Researcher: What is the target, and where does the binder sit on it?

Modeller: It is a probable nicotinate-nucleotide adenylyltransferase from Bacillales. The site spans helices, strands and connecting loops, mixing nonpolar patches with charged side chains. All structures and outcomes here come from structure prediction, not measurement, and may not reflect real binding.

Researcher: Here is the target sequence: MKRVGLMGGTFDPIHIGHLLAAETAREQCGLDEVWFIPSRTPPLKSGAPSASGEDRLEMVRLAIAGQPAFKALDLELRRPGISYSIDTVHELSARCPGCSFAYIIGGDRVNDLPRWHRIDELAASVAFIGVARPGHPVDIGSLPESLRGRVRIIPMPQLDISSSAIRALRREGRSVRYLVPDGVHDFIVRKGLYGS

The starting binder is a nanobody: QVQLQESGGGLVQAGGSLRLSCAAAGRTSGIVHMGWFRQAPGKEREFVGTMFLLSDTTYYADSVKGRFIISRDNAKNTVYLQMNSLKPEDTAVYYCAAKTDTGLFMEFLLYWGQGTQVTVSS

Predicted complex (target, then binder):
């Protein structure tokens, strides 16, 4: 079975923190590939992505271009409405019956897993990799028994980088260089993304 | 170990119907998905549909959606593929597949049946 990590997110924009989490998971969990899956967020007045799905997908492609184990998929962007993880897993299982999947999530979100849509069905089909920051322990003992065997916690270096902070810097006319890969930085500047 | 045996293939005229069966034997309690793939001559094996056995939730390829229905019996060791409104392009060898959970982190096993021929004449 091919071992595949799934890295979901809005990626508005993708940044070094996303890449480090994915690379750390790939290395420490022995993944063959990591698939980045930009979400199509349903329009919410306060939650709508600032960049288009096409631009967010392109920035992901630019960010991962140097890592042959990383791939970008547009399946959630092509899907109308809300994309639940179970729907994505069903589609990916159809595309790759020989794949074993694990979602890569922040360690701070591990205890949210019991509230995921149809989590019992999802956990029978995929595993979860929680990437934990130093000094922020994750207690998997509080999880239901059905989830404990599906979750592995790995450490990652502490980075304080967020897409929202990057967007704020852009609105202020400040540099975002080195918060994102150079290709993403150049794309943001060339397209005038996130500016005032 | 899981063994899969398909049956019910054959020759049918376009617009007709056919029902395939896949019987699972062995360590069947670990099966989480059962599904169908098909392979036409000279083509790659393609997805047809799958059932998640915990909830009986089904998912289908666009090319067969609305025409094909996956179900299972009360014994829960056999899944069926009801194929309706058959077209010549549905001609293929149909394979049953089962994905099993080993209980170890990210360890699943994939089993295939031997295949059954479906031929749809125009």
């Amino acid at each position: 079975m091919k071992r595949v990590g799934l890295m979901g997110g809005t990626f508005d924009p993708i940044h070094i923190g996303h890449l480090l989490a994915a690379e750390t998971a790939r290395e420490q969990c022995g993944l063959d590939e990591v698939w980045f899956i930009p979400s199509r967020t349903p329009p919410l007045k306060s939650g709508a992505p600032s960049a288009s799905g096409e631009d967010r997908l392109e920035m992901v492609r630019l960010a991962i271009a140097g890592q042959p184990a990383f791939k970008a998929l547009d399946l959630e962007l092509r899907r109308p409405g809300i994309s639940y993880s179970i729907d994505t897993v069903h589609e990916l299982s159809a595309r790759c019956p020989g794949c074993s999947f694990a979602y890569i999530i922040g360690g701070d979100r591990v205890n949210d897993l019991p509230r995921w849509h149809r989590i019992d069905e999802l956990a029978a089909s995929v595993a979860f990799i929680g990437v934990a920051r130093p000094g922020h322990p994750v207690d998997i003992g509080s999880l239901p028994e059905s989830l404990r065997g599906r979750v592995r916690i790995i450490p990652m270096p502490q980075l304080d980088i967020s897409s929202s902070a990057i967007r704020a810097l852009r609105r202020e006319g400040r540099s975002v260089r080195y918060l994102v890969p150079d290709g993403v930085h150049d794309f943001i500047v060339r397209k005038g993304l996130y500016g005032s | 170990q899981v063994q899969l045996q398909e049956s019910g293939g054959g020759l049918v005229q376009a617009g007709g119907s056919l029902r395939l069966s896949c019987a699972a034997a062995g360590r069947t309690s670990g099966i989480v998905h059962m599904g169908w793939f098909r392979q036409a001559p000279g083509k790659e094996r393609e997805f047809v549909g799958t059932m998640f056995l915990l909830s009986d939730t089904t998912y289908y390829a666009d090319s067969v959606k609305g025409r094909f229905i996956i179900s299972r019996d009360n014994a829960k060791n056999t899944v069926y593929l009801q194929m309706n409104s058959l077209k010549p392009e549905d001609t293929a060898v149909y394979y049953c597949a089962a994905k099993t959970d080993t209980g170890l982190f990210m360890e699943f096993l994939l089993y295939w049946g031997q295949g059954t021929q479906v031929t749809v004449s125009s």

Numbering runs sequentially along each chain, without an antibody scheme. How do the two meet?

Modeller: The binder's CDR3 loop lies against the target's strands, around S100, A127 and R150. CDR1 and CDR2 meet helical residues such as H90, E121 and S125, and framework residues touch the target's A94 and P97. Each design is compared with the reference, the best design so far, initially this nanobody.

Researcher: Take F105L, in the binder's CDR3. What does the phenylalanine touch, and how does leucine fare?

Modeller: F105 rests against the target's A127, I129, R150 and R152. The edit is predicted to be severely damaging, so the reference stays. Leucine keeps the other contacts but loses I129, which suggests it is too small to fill this surface.

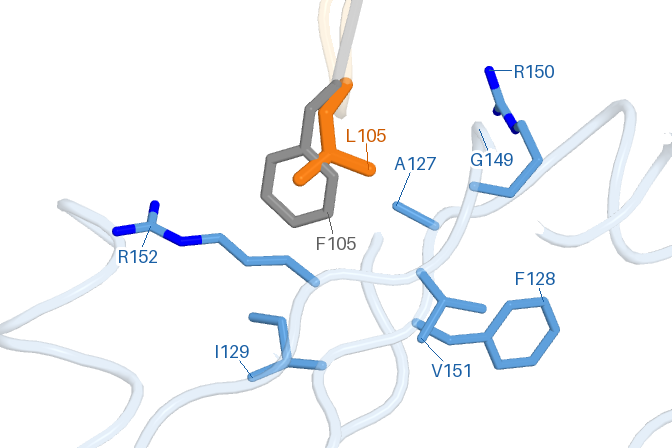
F105L near the target's A127, I129, R150 and R152, with the old side chain gray, the new one orange and target residues blue. Dashes in these pictures mark polar contacts in a single prediction; only those that persist from model to model count as bonds in the text.

Researcher: What about F108R, further along CDR3?

Modeller: F108 lies against the target's S125. Arginine is predicted to diminish binding greatly, and is not kept. The design has no reliable pose, so its contacts cannot be read. Replacing a nonpolar ring with a flexible, charged chain may remove support for the loop.

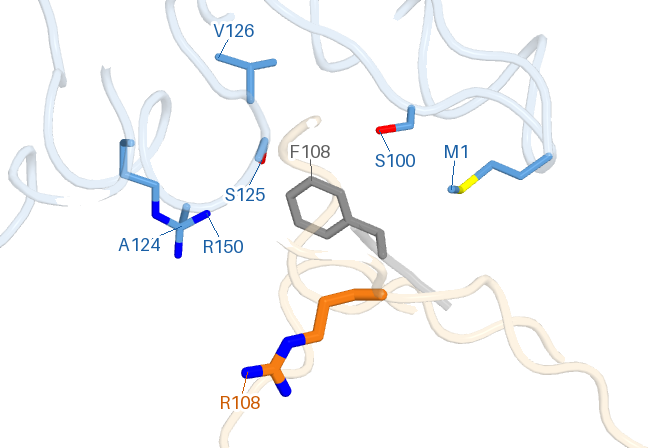
F108R with the target's S100, S125, V126 and R150.

Researcher: And F105W?

Modeller: Again the phenylalanine starts against the target's A127, I129, R150 and R152. Tryptophan is predicted to be helpful, and this design becomes the reference. W105 retains those partners, adds C29 and V151, and hydrogen-bonds to the backbone of F128 and R150. The larger ring probably fills the space better, and it offers an NH donor that phenylalanine lacks.

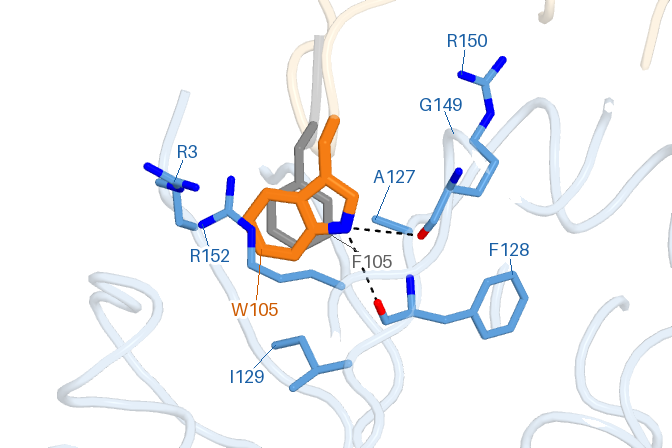
F105W among the target's A127, F128, I129, R150 and R152.

Researcher: What does G103D do in the same loop?

Modeller: The binder's G103 has no consistent contact with the target. The edit is predicted to be harmless but no gain, so glycine stays. Aspartate finds no steady partner either, which may explain why its charge matters little.

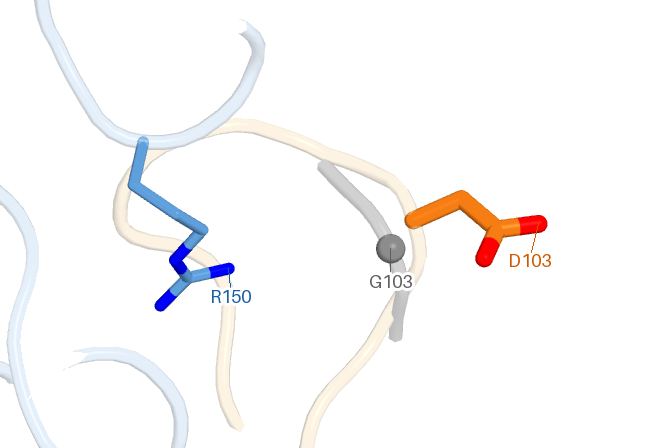
G103D with the target's R150.

Researcher: D101N takes a charge out of CDR3. What follows?

Modeller: D101 forms a salt bridge with the target's R150. The edit is predicted to boost binding, and joins F105W in the reference. Asparagine hydrogen-bonds to R150 and to the backbone of the target's A124. Its amide can donate as well as accept hydrogen bonds, which plausibly suits a spot beside a backbone carbonyl better than a carboxylate does.

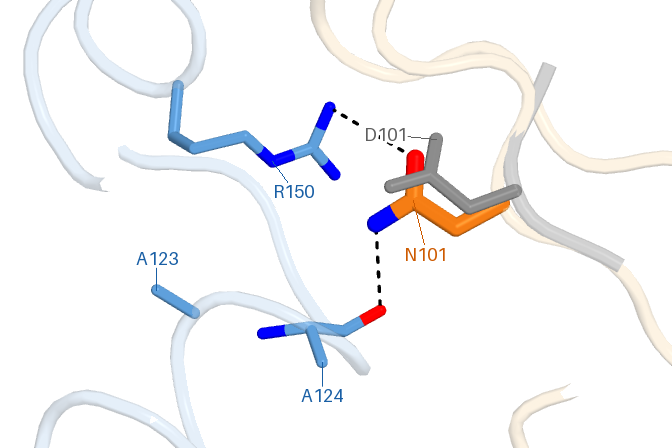
D101N beside the target's A123, A124 and R150.

Researcher: How about K99L, at the base of CDR3?

Modeller: The lysine hydrogen-bonds to the backbone of the target's C99. Leucine is predicted to be tolerated, without improving on the reference, so it is not adopted. It cannot make that bond and only grazes the target's M1, so the bond seems dispensable here.

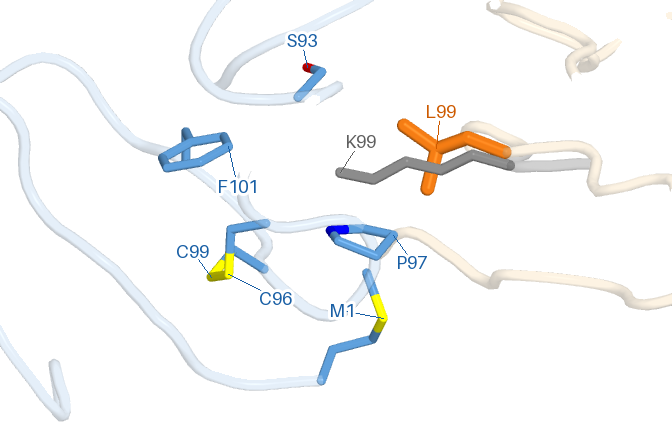
K99L near the target's M1, P97 and C99.

Researcher: What happens with M106L?

Modeller: This CDR3 methionine nestles among the target's R3, V4, L31, S100, F101, A102 and A127. The predicted effect is neutral, and methionine remains. Leucine gives up V4 and L31 but holds the rest, apparently enough for a nonpolar side chain of similar size.

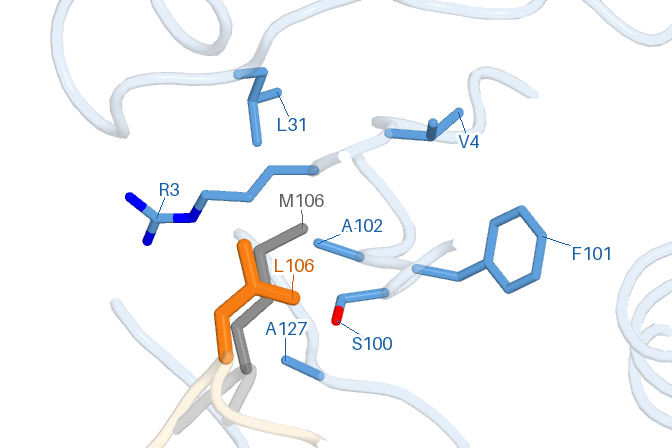
M106L among the target's R3, V4, L31, F101, A102 and A127.

Researcher: And Y59F, in CDR2?

Modeller: Y59 leans on the target's E91 and A94. Removing its hydroxyl is predicted to leave binding about the same, so the reference is unchanged. Phenylalanine touches the same residues, suggesting that the ring does the work.

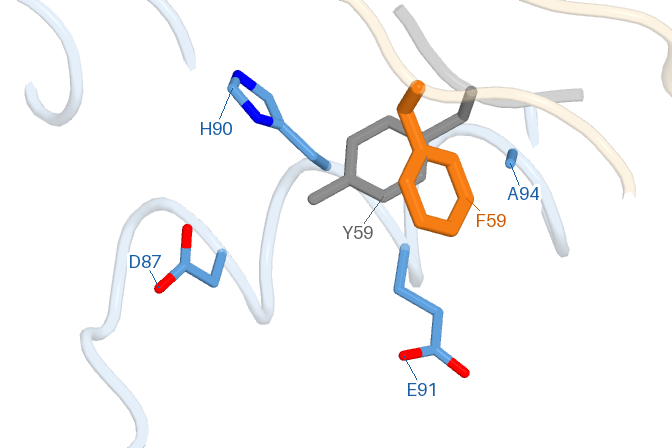
Y59F beside the target's H90, E91 and A94.

Researcher: W105D places an acid near the target's arginines. How does that go?

Modeller: The binder's W105 touches C29, A127, I129, R150, V151 and R152, and bonds to the backbone of F128 and R150. Aspartate is predicted to be harmful, so tryptophan stays. D105 has only a backbone hydrogen bond with R150, and no salt bridge appears. This position seems to need broad packing more than an opposite charge.

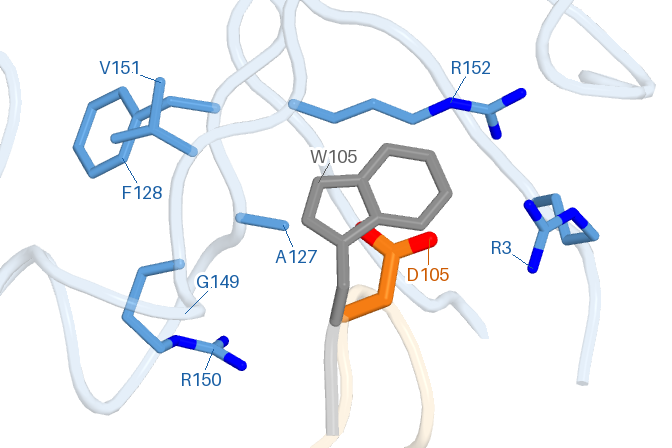
W105D with the target's A127, F128, R150 and R152.

Researcher: What about L54R, in CDR2?

Modeller: L54 sits against the target's E121. Arginine is predicted to be advantageous, and the reference now carries F105W/D101N/L54R. R54 also lies against E121, without a modelled salt bridge. Elsewhere, the binder's H33 gains hydrogen bonds to the side chain and backbone of the target's S93. A positive charge may suit this acidic patch, though the shift at H33 could also contribute.

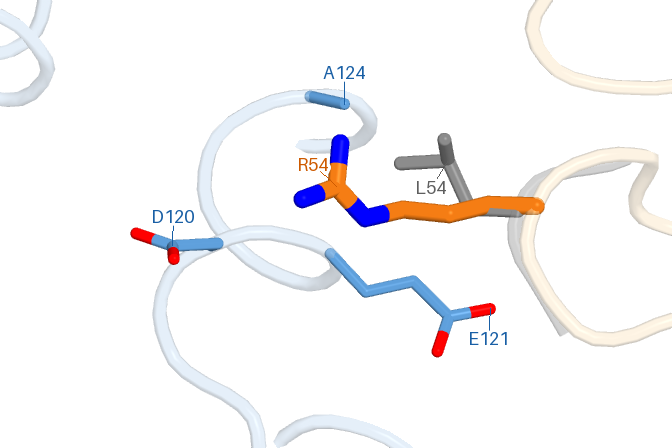
L54R near the target's D120, E121 and A124.

Researcher: F108G removes a CDR3 side chain altogether. What is the result?

Modeller: In the reference, F108 covers the target's S100, S125 and V126. The edit is predicted to diminish binding and is set aside. Glycine loses those contacts and just brushes the target's M1, while the binder's H33 loses its bond to the S93 backbone. Together with F108R, this suggests that the ring supplies useful nonpolar bulk.

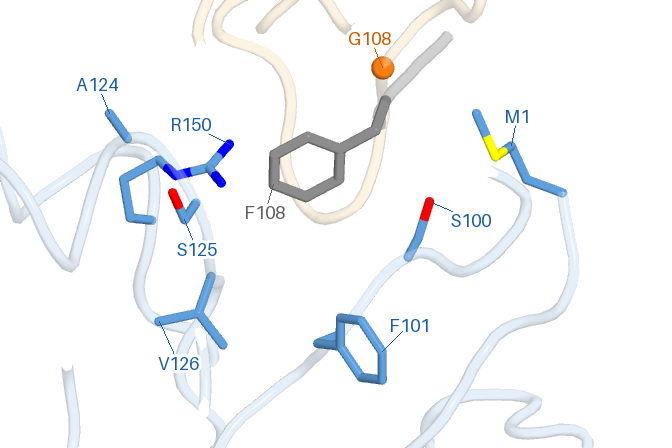
F108G with the target's M1, S100, S125 and V126.

Researcher: And V32W, in CDR1?

Modeller: V32 touches the target's S125. Tryptophan here is predicted to be damaging, so valine is retained. W32 reaches the target's S93 as well as S125, but the neighbouring H33 loses its hydrogen bonds to S93. The bulky ring probably crowds that polar contact.

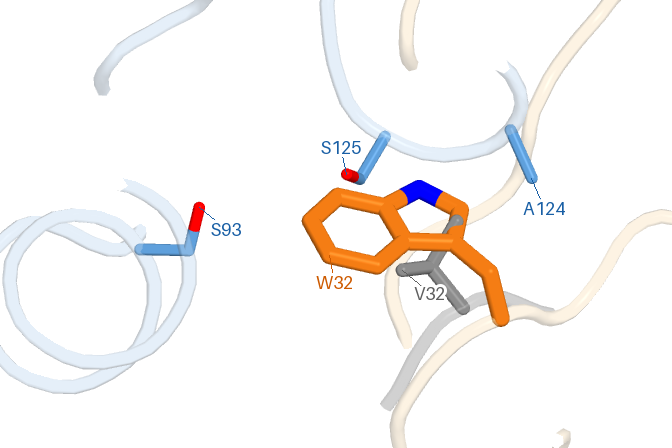
V32W beside the target's S93, A124 and S125.

Researcher: How does M106L fare now that the reference has R54?

Modeller: M106 contacts the target's R3, L31, S100, F101, A102 and A127. Once more leucine is predicted to be tolerated, with no advantage, and methionine stays. Only L31 drops out, so either side chain appears to fill the hollow adequately.

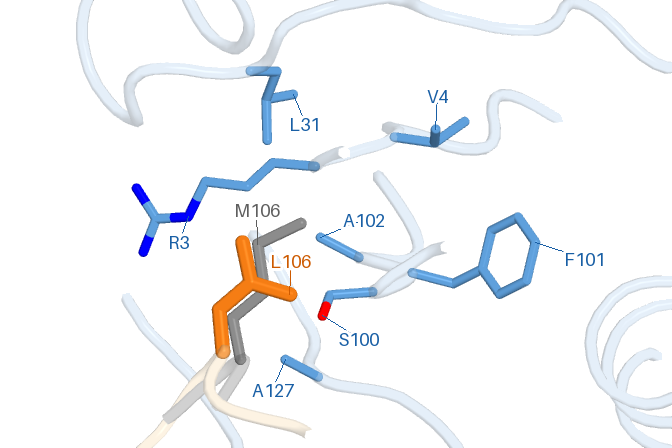
M106L with the target's R3, L31, S100, F101, A102 and A127.

Researcher: What does R54K do?

Modeller: The binder's R54 rests against the target's E121. Lysine is predicted to be harmless, though no better, and arginine is kept. K54 makes the same contact, consistent with a long, positive side chain mattering more than arginine's particular shape.

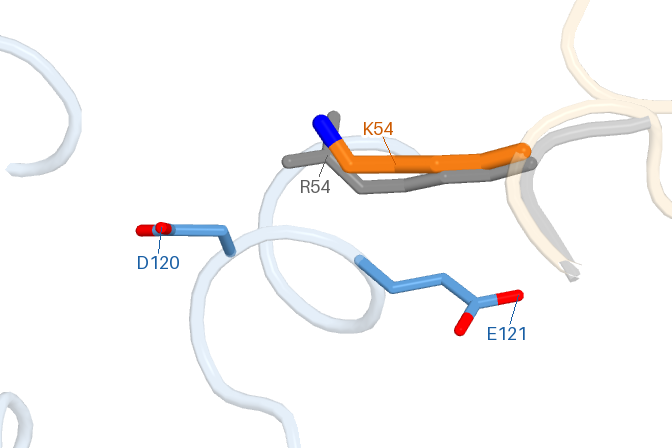
R54K near the target's D120 and E121.

Researcher: And Y59W?

Modeller: In this reference, the binder's Y59 meets the target's H90 and E91. The edit is predicted to be harmful and is not carried forward. Tryptophan keeps E91 but loses H90, and the binder's H33 leaves the target's S93 for S125. Since phenylalanine is tolerated, the larger ring may be nudging the binder out of position.

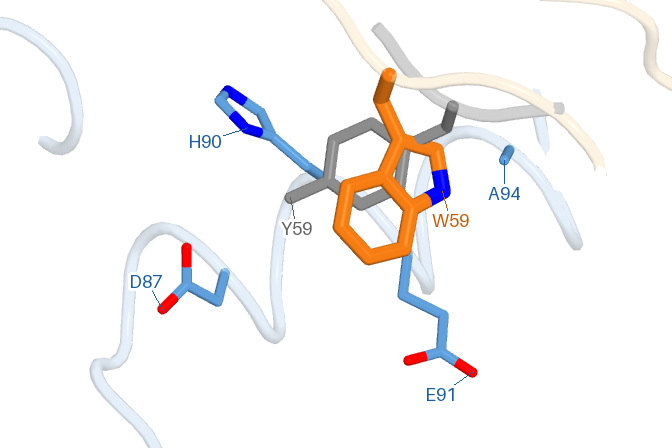
Y59W beside the target's H90, E91 and A94.

Researcher: What about L104A, in CDR3?

Modeller: L104 makes a backbone hydrogen bond with the target's R150. Predicted binding is essentially unchanged, so leucine stays. Alanine preserves the bond, as expected for a contact that does not use the side chain.

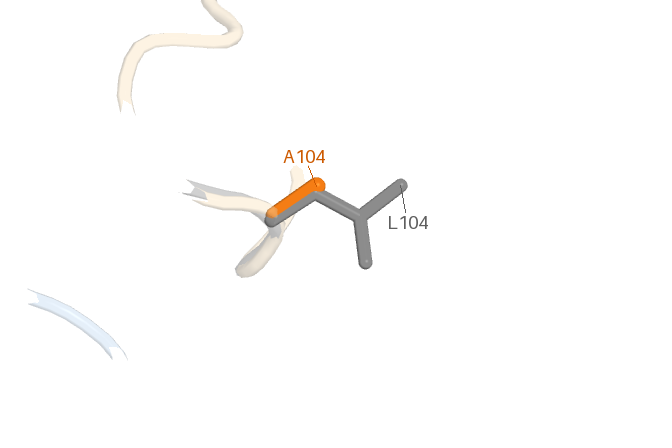
L104A, with no target residue close enough to be drawn.

Researcher: And S55N, in CDR2?

Modeller: S55 hydrogen-bonds to the target's R118 and E121. Asparagine is predicted to diminish binding, so serine remains. N55 loses those bonds and makes only glancing contact with E121, and the binder's H33 loses its bonds to the target's S93. The longer amide probably cannot fit where the small hydroxyl does.

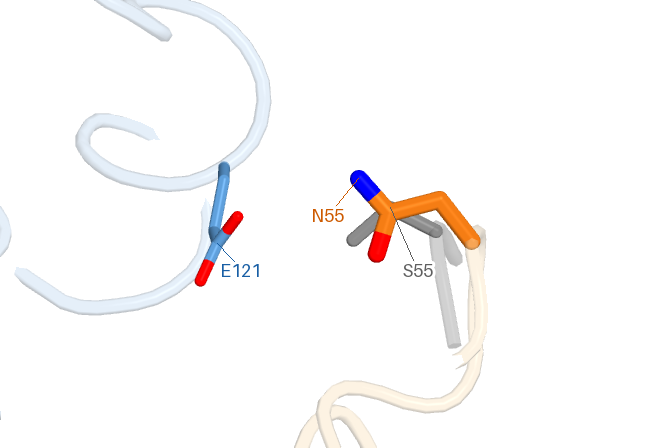
S55N near the target's E121, with the old binder laid onto the new pose.

Researcher: Which design comes out best overall?

Modeller: The one carrying L54R/D101N/F105W. It is predicted to bind far better than the starting nanobody, and its interface is modelled with confidence.

Its sequence is: QVQLQESGGGLVQAGGSLRLSCAAAGRTSGIVHMGWFRQAPGKEREFVGTMFLRSDTTYYADSVKGRFIISRDNAKNTVYLQMNSLKPEDTAVYYCAAKTNTGLWMEFLLYWGQGTQVTVSS

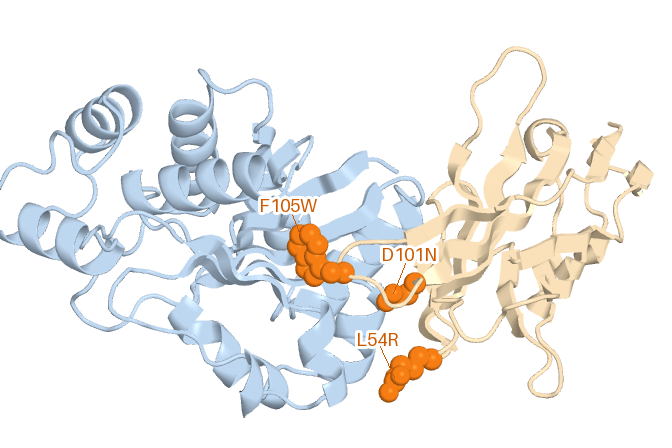
The whole final complex, with the target pale blue, the binder pale orange and the side chains that differ from the start as orange spheres.

Researcher: So what does this target want from a binder?

Modeller: The predictions favor large aromatic side chains at two places in CDR3. Binder position 105 does best with tryptophan, which spreads over the target's A127, I129, R150 and R152 and hydrogen-bonds to its backbone. Position 108 favors phenylalanine against S100, S125 and V126. Between them, position 106 accepts methionine or leucine, while 101 prefers a neutral amide to an acid, bonding to the backbone of the target's A124.

In CDR2, they favor arginine or lysine at 54 beside the target's E121, serine at 55 for R118 and E121, and tyrosine or phenylalanine at 59 against the helix bearing E91. The edits at binder positions 99, 103 and 104 make little predicted difference.

They argue against shrinking or charging the rings at 105 and 108, and against extra bulk at 32, 55 or 59. Each of those enlargements also costs the hydrogen bonds between the binder's H33 and the target's S93, so the predictions favor side chains that fit their own spot while leaving that pairing in place.